How do you hold on to a surface that is partly helix and partly loose tail? That is the problem posed by this site on chorismate mutase from Alicyclobacillus sacchari. The helical part mixes small and greasy side chains with charged ones, while the tail offers exposed backbone and ends in a leucine. A binder has to cover the hydrocarbon without stranding the polar groups.

Here is the target: MSDPILETLRREIDRVDRELIACIARRLTLSAEIGARKQATSESVYQPQRAAAVQENYVRLGTALGLRGEFMQDVFRAIHAESCKIQRDRLNRL

And here is our starting design, a nanobody: QVKLEESGGGLVQAGGSLRLSCAASGRSFGLYEIGWFRQTPGKERELVAAIAPISGSAHYADSVKGRFTISRDNAKSTVYLQMNSLKPEDTAVYYCAARNVITGAEYWGPGTQVTVSS

Nothing here has been assayed, so every structure and every effect on binding is a model's prediction. Numbering is sequential along each chain, not by an antibody scheme, and note that both chains have an E33.

At the start, the binder's L31 in CDR1, residues 52 to 55 in CDR2, and V101 and I102 in CDR3 meet the helical surface. Its E33, F37 and R99 gather around the target's last residue, L94. Each trial makes one or more replacements in the working design, meaning the best design so far.

Trial 1 combines G35K in CDR1 with R99P in CDR3, and it ranks worse. The binder's R99 lies along target N92, R93 and L94 and hydrogen bonds to the N92 backbone, while G35 just grazes L94. The variant cannot be placed reliably, so we can only infer the cause: proline cannot donate that bond, and lysine may crowd the tail.

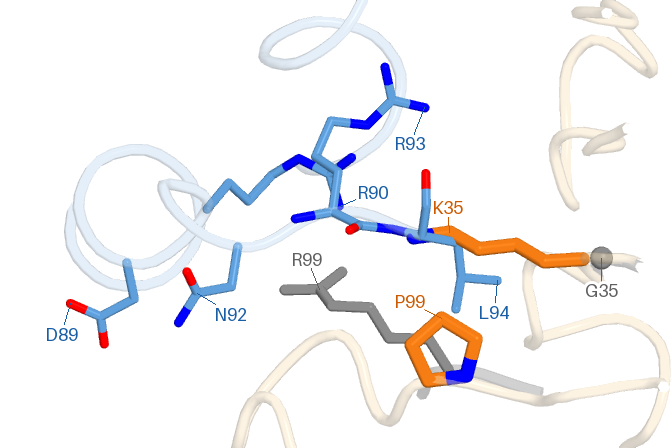
R99P and G35K laid onto the earlier design's pose near target N92, R93 and L94, with old side chains gray, new ones orange and target residues blue. Dashes in these pictures mark polar contacts in a single prediction; a bond that most other predictions lack is treated as absent in the text.

In trial 2 we have L31I in CDR1, with I102V and A105L in CDR3. Computed binding goes down. Beforehand, L31 rests on target A25, I102 rests on target L28 and I86, and A105 has no lasting partner. No dependable structure emerges afterward. The replacements are all hydrophobic, so shape may be the issue, but we cannot say at which position.

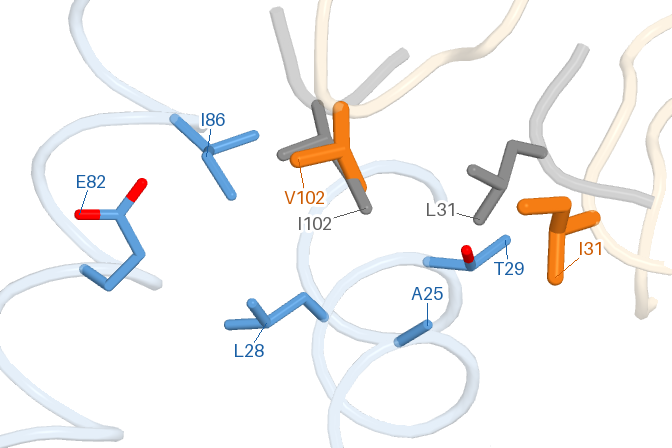
I102V and L31I beside target A25, L28, T29 and I86.

Trial 3, N100L and E106R in CDR3, is predicted to stabilize the complex. Position 100 has no steady contact either way. E106 only brushes target L94, whereas R106 packs against it and hydrogen bonds to the backbone of target R93. Trading a negative charge for a positive one plausibly suits the end of the target chain, though the two replacements are not separated. Elsewhere, binder I54 gains contact with target E33, while P53 eases off target T29 and V101 off target A32. Both replacements enter the working design.

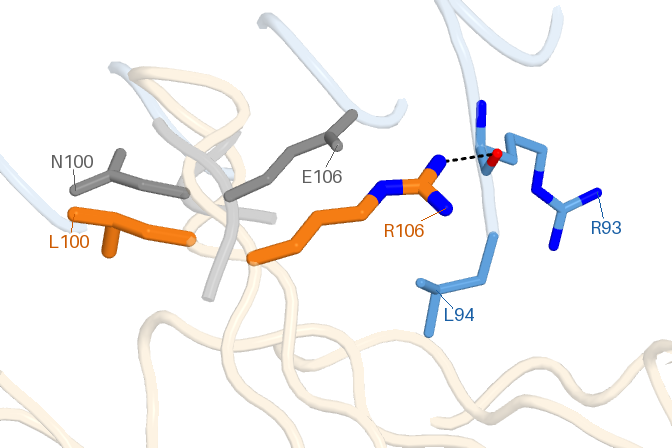
E106R and N100L with target R93 and L94.

Trial 4 makes R106K alone, and the ranking is essentially unchanged. Lysine keeps the packing on target L94 but gives up the hydrogen bond to R93. That suggests the bond itself is worth little here, and that either long, positive side chain will serve. We keep arginine.

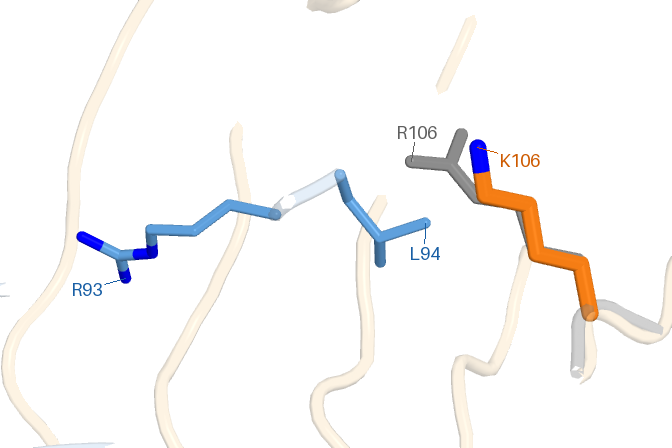
R106K next to target R93 and L94.

Trial 5 brings E33A and G35N in CDR1, plus G104A in CDR3, and is expected to hurt a great deal. In the working design, binder E33 forms a salt bridge with target R93, packs on L94 and hydrogen bonds to its backbone. Alanine's side chain can make neither polar interaction. The two glycines skim target L94 and R90, where added bulk could also matter, and the variant's position is too uncertain to settle it.

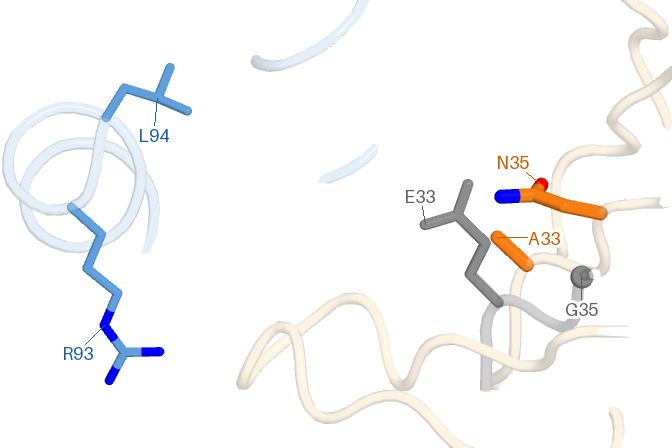
Binder replacements E33A and G35N near target R93 and L94.

With trial 6, the single replacement A52I in CDR2, computed binding goes down sharply. The alanine's methyl group sits against target E33. We get no trustworthy pose for isoleucine, but the effect belongs to this one position. Most likely a branched side chain does not fit where CDR2 closes around the glutamate.

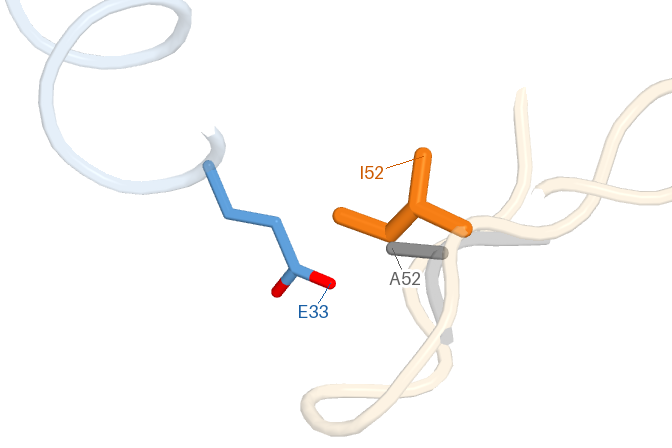
A52I beside target E33.

Trial 7 takes P53H and I54N in CDR2 with G104Y in CDR3, and is far inferior by the score. I54 spreads across target R26, T29, L30 and E33, whereas P53 and G104 touch the target only lightly. The new contacts cannot be assigned. Polar asparagine is probably a poor cover for that stretch of helix, although losing proline or glycine could also reshape a loop.

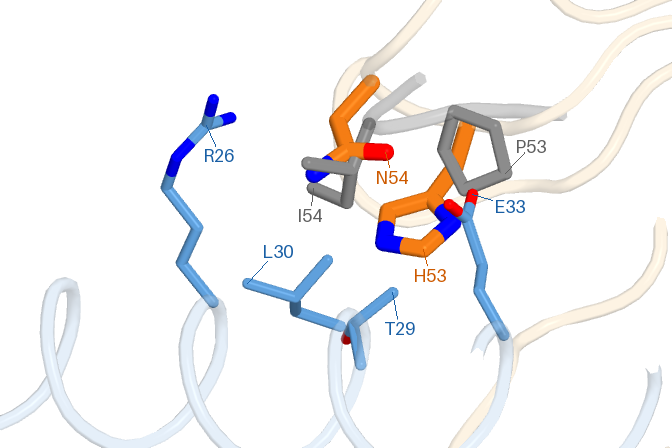
I54N and P53H laid onto the earlier design's pose, with target R26, T29, L30 and E33.

In trial 8, S55A in CDR2 joins R99Y and V101P in CDR3, and the variant ranks far worse. This removes the serine hydroxyl that bonds to target E33, the arginine that bonds to target N92, and the valine lying on target T29. The model finds no convincing arrangement, and with both parts of the site disturbed, we cannot single out a cause.

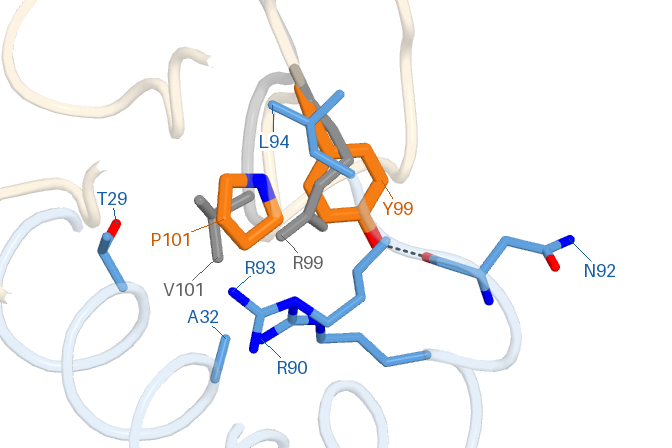
R99Y and V101P with target T29, A32, N92, R93 and L94.

Trial 9 is I102L in CDR3, and computed binding goes up. Isoleucine touches target L28, T29 and I86, while leucine touches A25 and L28. The two are the same size, but leucine branches one carbon farther from the backbone, which may let it settle more comfortably against the helix. L102 is carried forward.

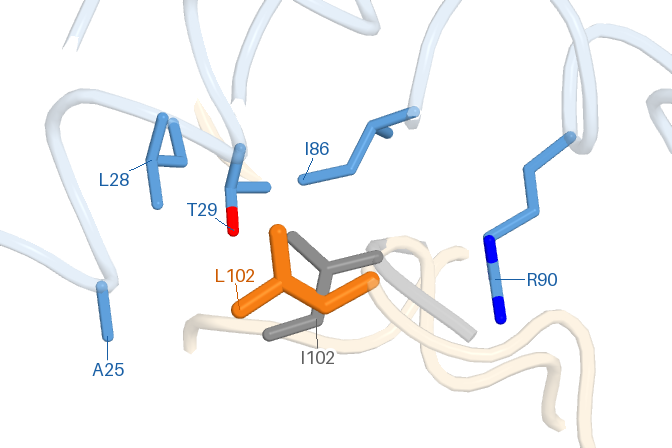
I102L among target A25, L28, T29 and I86.

Trial 10 introduces S57I in CDR2, with G104N and A105E in CDR3, and is superior by the score. Position 57 loses a faint contact with target R37, position 104 trades a glancing touch on target R90 for one on N92, and position 105 still has no steady partner. Meanwhile binder L31 picks up target R26, and R106 stops packing on target L94. These contacts do not really explain the gain. All three replacements join the working design.

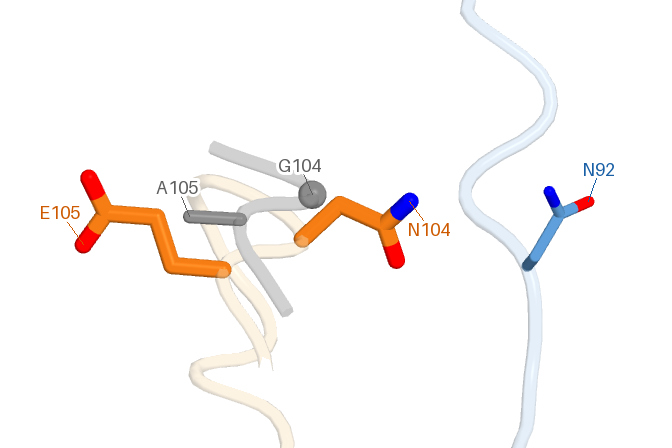
G104N and A105E with target N92.

Trial 11 pairs I34S in CDR1 with S55A in CDR2, and is predicted to destabilize the complex. S55 holds target E33 through both its backbone and its hydroxyl, and alanine keeps only the backbone bond. Leaving a carboxylate short of a donor is a plausible cost. Position 34 hardly reaches target L94 in either form, but serine there might loosen the nanobody's own core. Binder L102 also loses a contact with target T29 that it makes in the current working design.

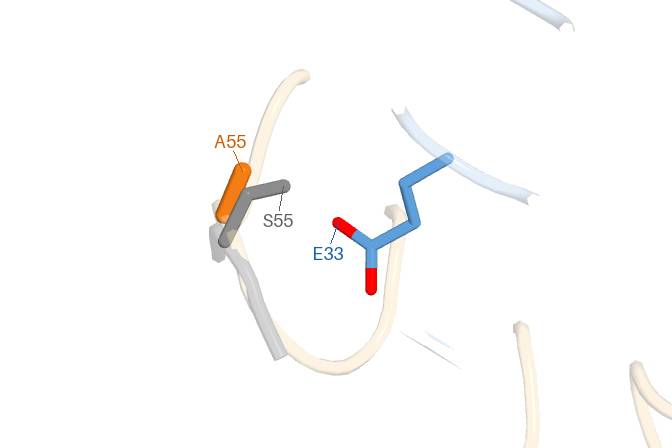
S55A beside target E33.

In trial 12, L102I puts isoleucine back, and it ranks worse. Leucine now lies on target L28 and T29, and isoleucine reaches those plus A25 and I86. However, binder R99 loses its bond to target N92 and its packing on R93, and comes close to the like charge of target R90. So leucine is preferred in two backgrounds, perhaps because of how it positions the rest of CDR3. Touching more of the target need not mean fitting better.

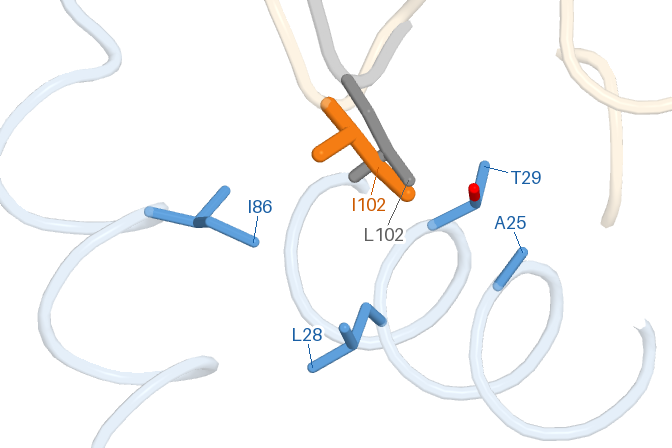
L102I among target A25, L28, T29 and I86.

Trial 13, E33L in CDR1 and N104Y in CDR3, is expected to hurt badly. Leucine still packs on target L94 but cannot make glutamate's hydrogen bond to its backbone. Tyrosine merely brushes target D89, where asparagine brushed N92. The hold on the tail shifts too: binder L47 and R99 lose L94, and R106 moves from target R93 to L94. Together with trial 5, this hints that binder position 33 needs its polar end, though neither trial isolates it.

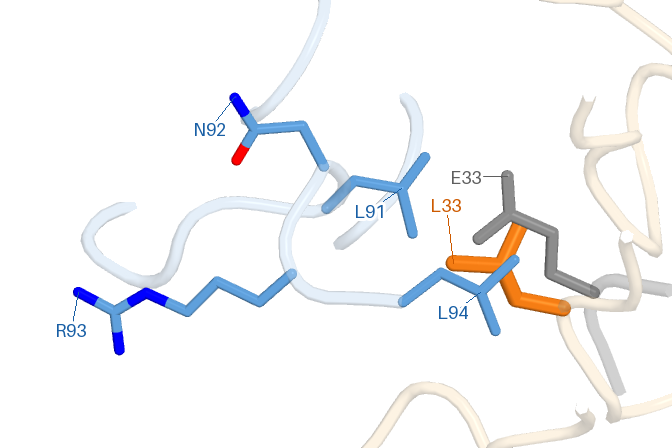
Binder replacement E33L with target L91, N92, R93 and L94.

For trial 14 we have L31H in CDR1, with R99I and R106K in CDR3, and computed binding goes down steeply. Histidine keeps target A25 and R26 and adds a hydrogen bond to T29, and binder E33 gains a salt bridge with target R90. But I99 only grazes R90, abandoning N92 through L94, K106 has no steady contact, and binder A50 loses L94. Since R106K was neutral earlier, losing R99 is the likeliest cause.

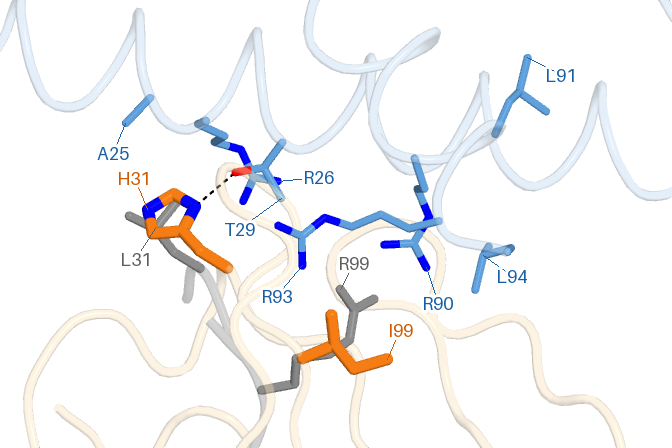
L31H and R99I with target A25, R26, T29, R90, R93 and L94.

Trial 15 combines I54L and H59Q in CDR2 with V101L in CDR3, and ranks far worse. Locally, little happens. L54 keeps the backbone bond to target E33 but stops packing on it, L101 adds target A32 to T29, and Q59 loses histidine's light touch on the tail. Farther off, target L94 loses its hydrogen bond with binder E33 and its packing with L47 and A50. Modest changes may be shifting the whole binder enough to unseat the tail.

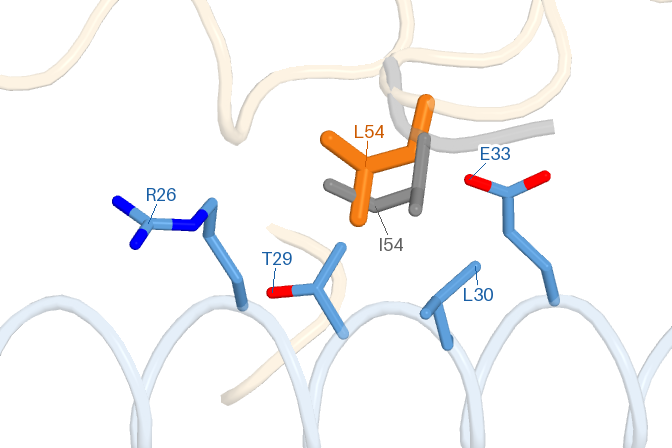
I54L against target R26, T29, L30 and E33.

Trial 16, A97P at the base of CDR3, leaves computed binding about where it was. Proline packs on target L94, which alanine scarcely reaches, but the binder's framework L47 loses its contact with that same leucine. It looks like an even exchange, and the working design keeps alanine.

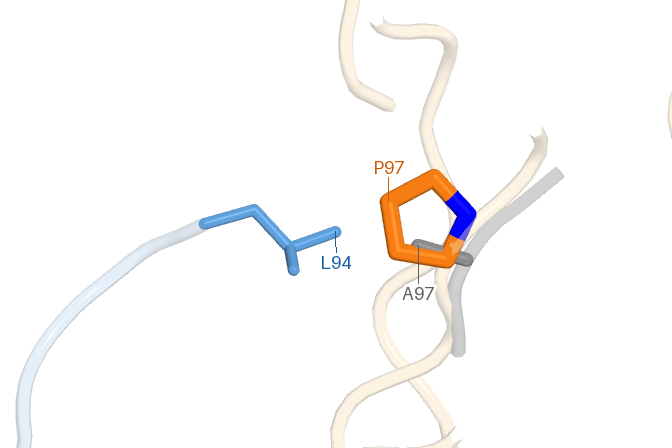
A97P beside target L94.

Trial 17 makes S55R and H59E in CDR2 and V101K in CDR3, and is predicted to destabilize the complex severely. S55 bonds to target E33, H59 skims target R93 and L94, and V101 rests on target T29. You might expect arginine to pair with the glutamate, but it may be too long for serine's place. Without a reliable pose, the other two new charges remain just as suspect.

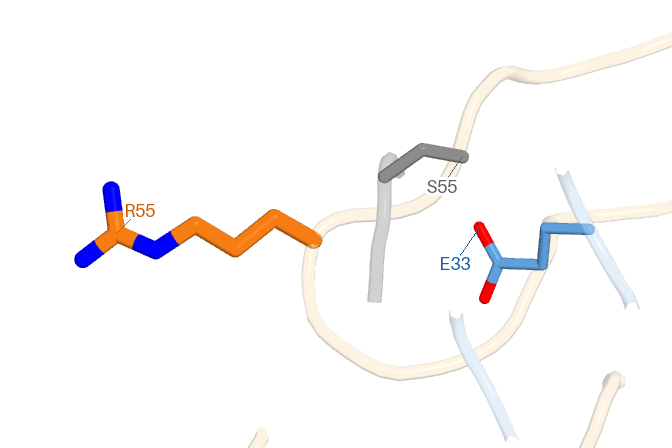
S55R laid onto the earlier design's pose, with target E33.

Trial 18 has one replacement in each CDR, L31T, A50E and R99S, and is far inferior by the score. L31 covers target A25 and R26, A50 touches target L94, and R99 runs along the tail. The variant's placement is uncertain, but we can reason that threonine and serine offer less reach, while glutamate puts a charge against a leucine.

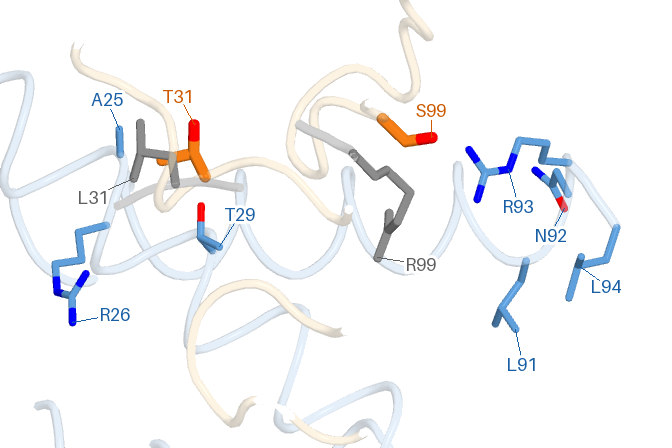
L31T and R99S with target A25, R26, N92, R93 and L94.

The best design overall is therefore the one from trial 10, carrying S57I, N100L, I102L, G104N, A105E and E106R. It ranks far better than the start, and its interface is predicted with moderate confidence.

Here is its sequence: QVKLEESGGGLVQAGGSLRLSCAASGRSFGLYEIGWFRQTPGKERELVAAIAPISGIAHYADSVKGRFTISRDNAKSTVYLQMNSLKPEDTAVYYCAARLVLTNERYWGPGTQVTVSS

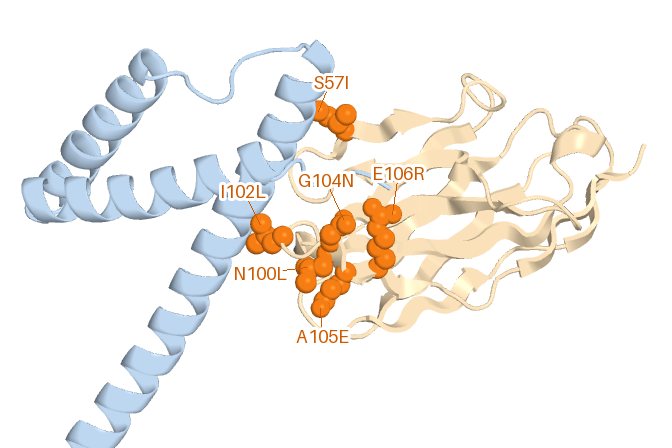
The whole final complex, with the target pale blue, the binder pale orange and the side chains that differ from the start as orange spheres.

So what does this target want? Along the helix, from target A25 to L30, the predictions favor hydrophobic side chains of the appropriate shape: binder L31, I54, V101 and, on the most direct evidence, leucine over isoleucine at 102. Around target E33 they favor a compact CDR2, with a small A52, backbone hydrogen bonds from positions 54 and 55, and the hydroxyl of S55.

At the tail, they favor nesting target L94 among binder F37, L47 and A50, while binder E33 and R99 hydrogen bond to the target's backbone. Binder position 106 does about equally well with arginine or lysine. Much of this rests on grouped replacements, so treat the individual assignments as inferences. The predictions steer us away from bulk at position 52, from polar or charged substitutes on the hydrophobic face, and from giving up the binder's E33 or R99. They also warn against gaining a contact on the helix at the price of loosening the tail.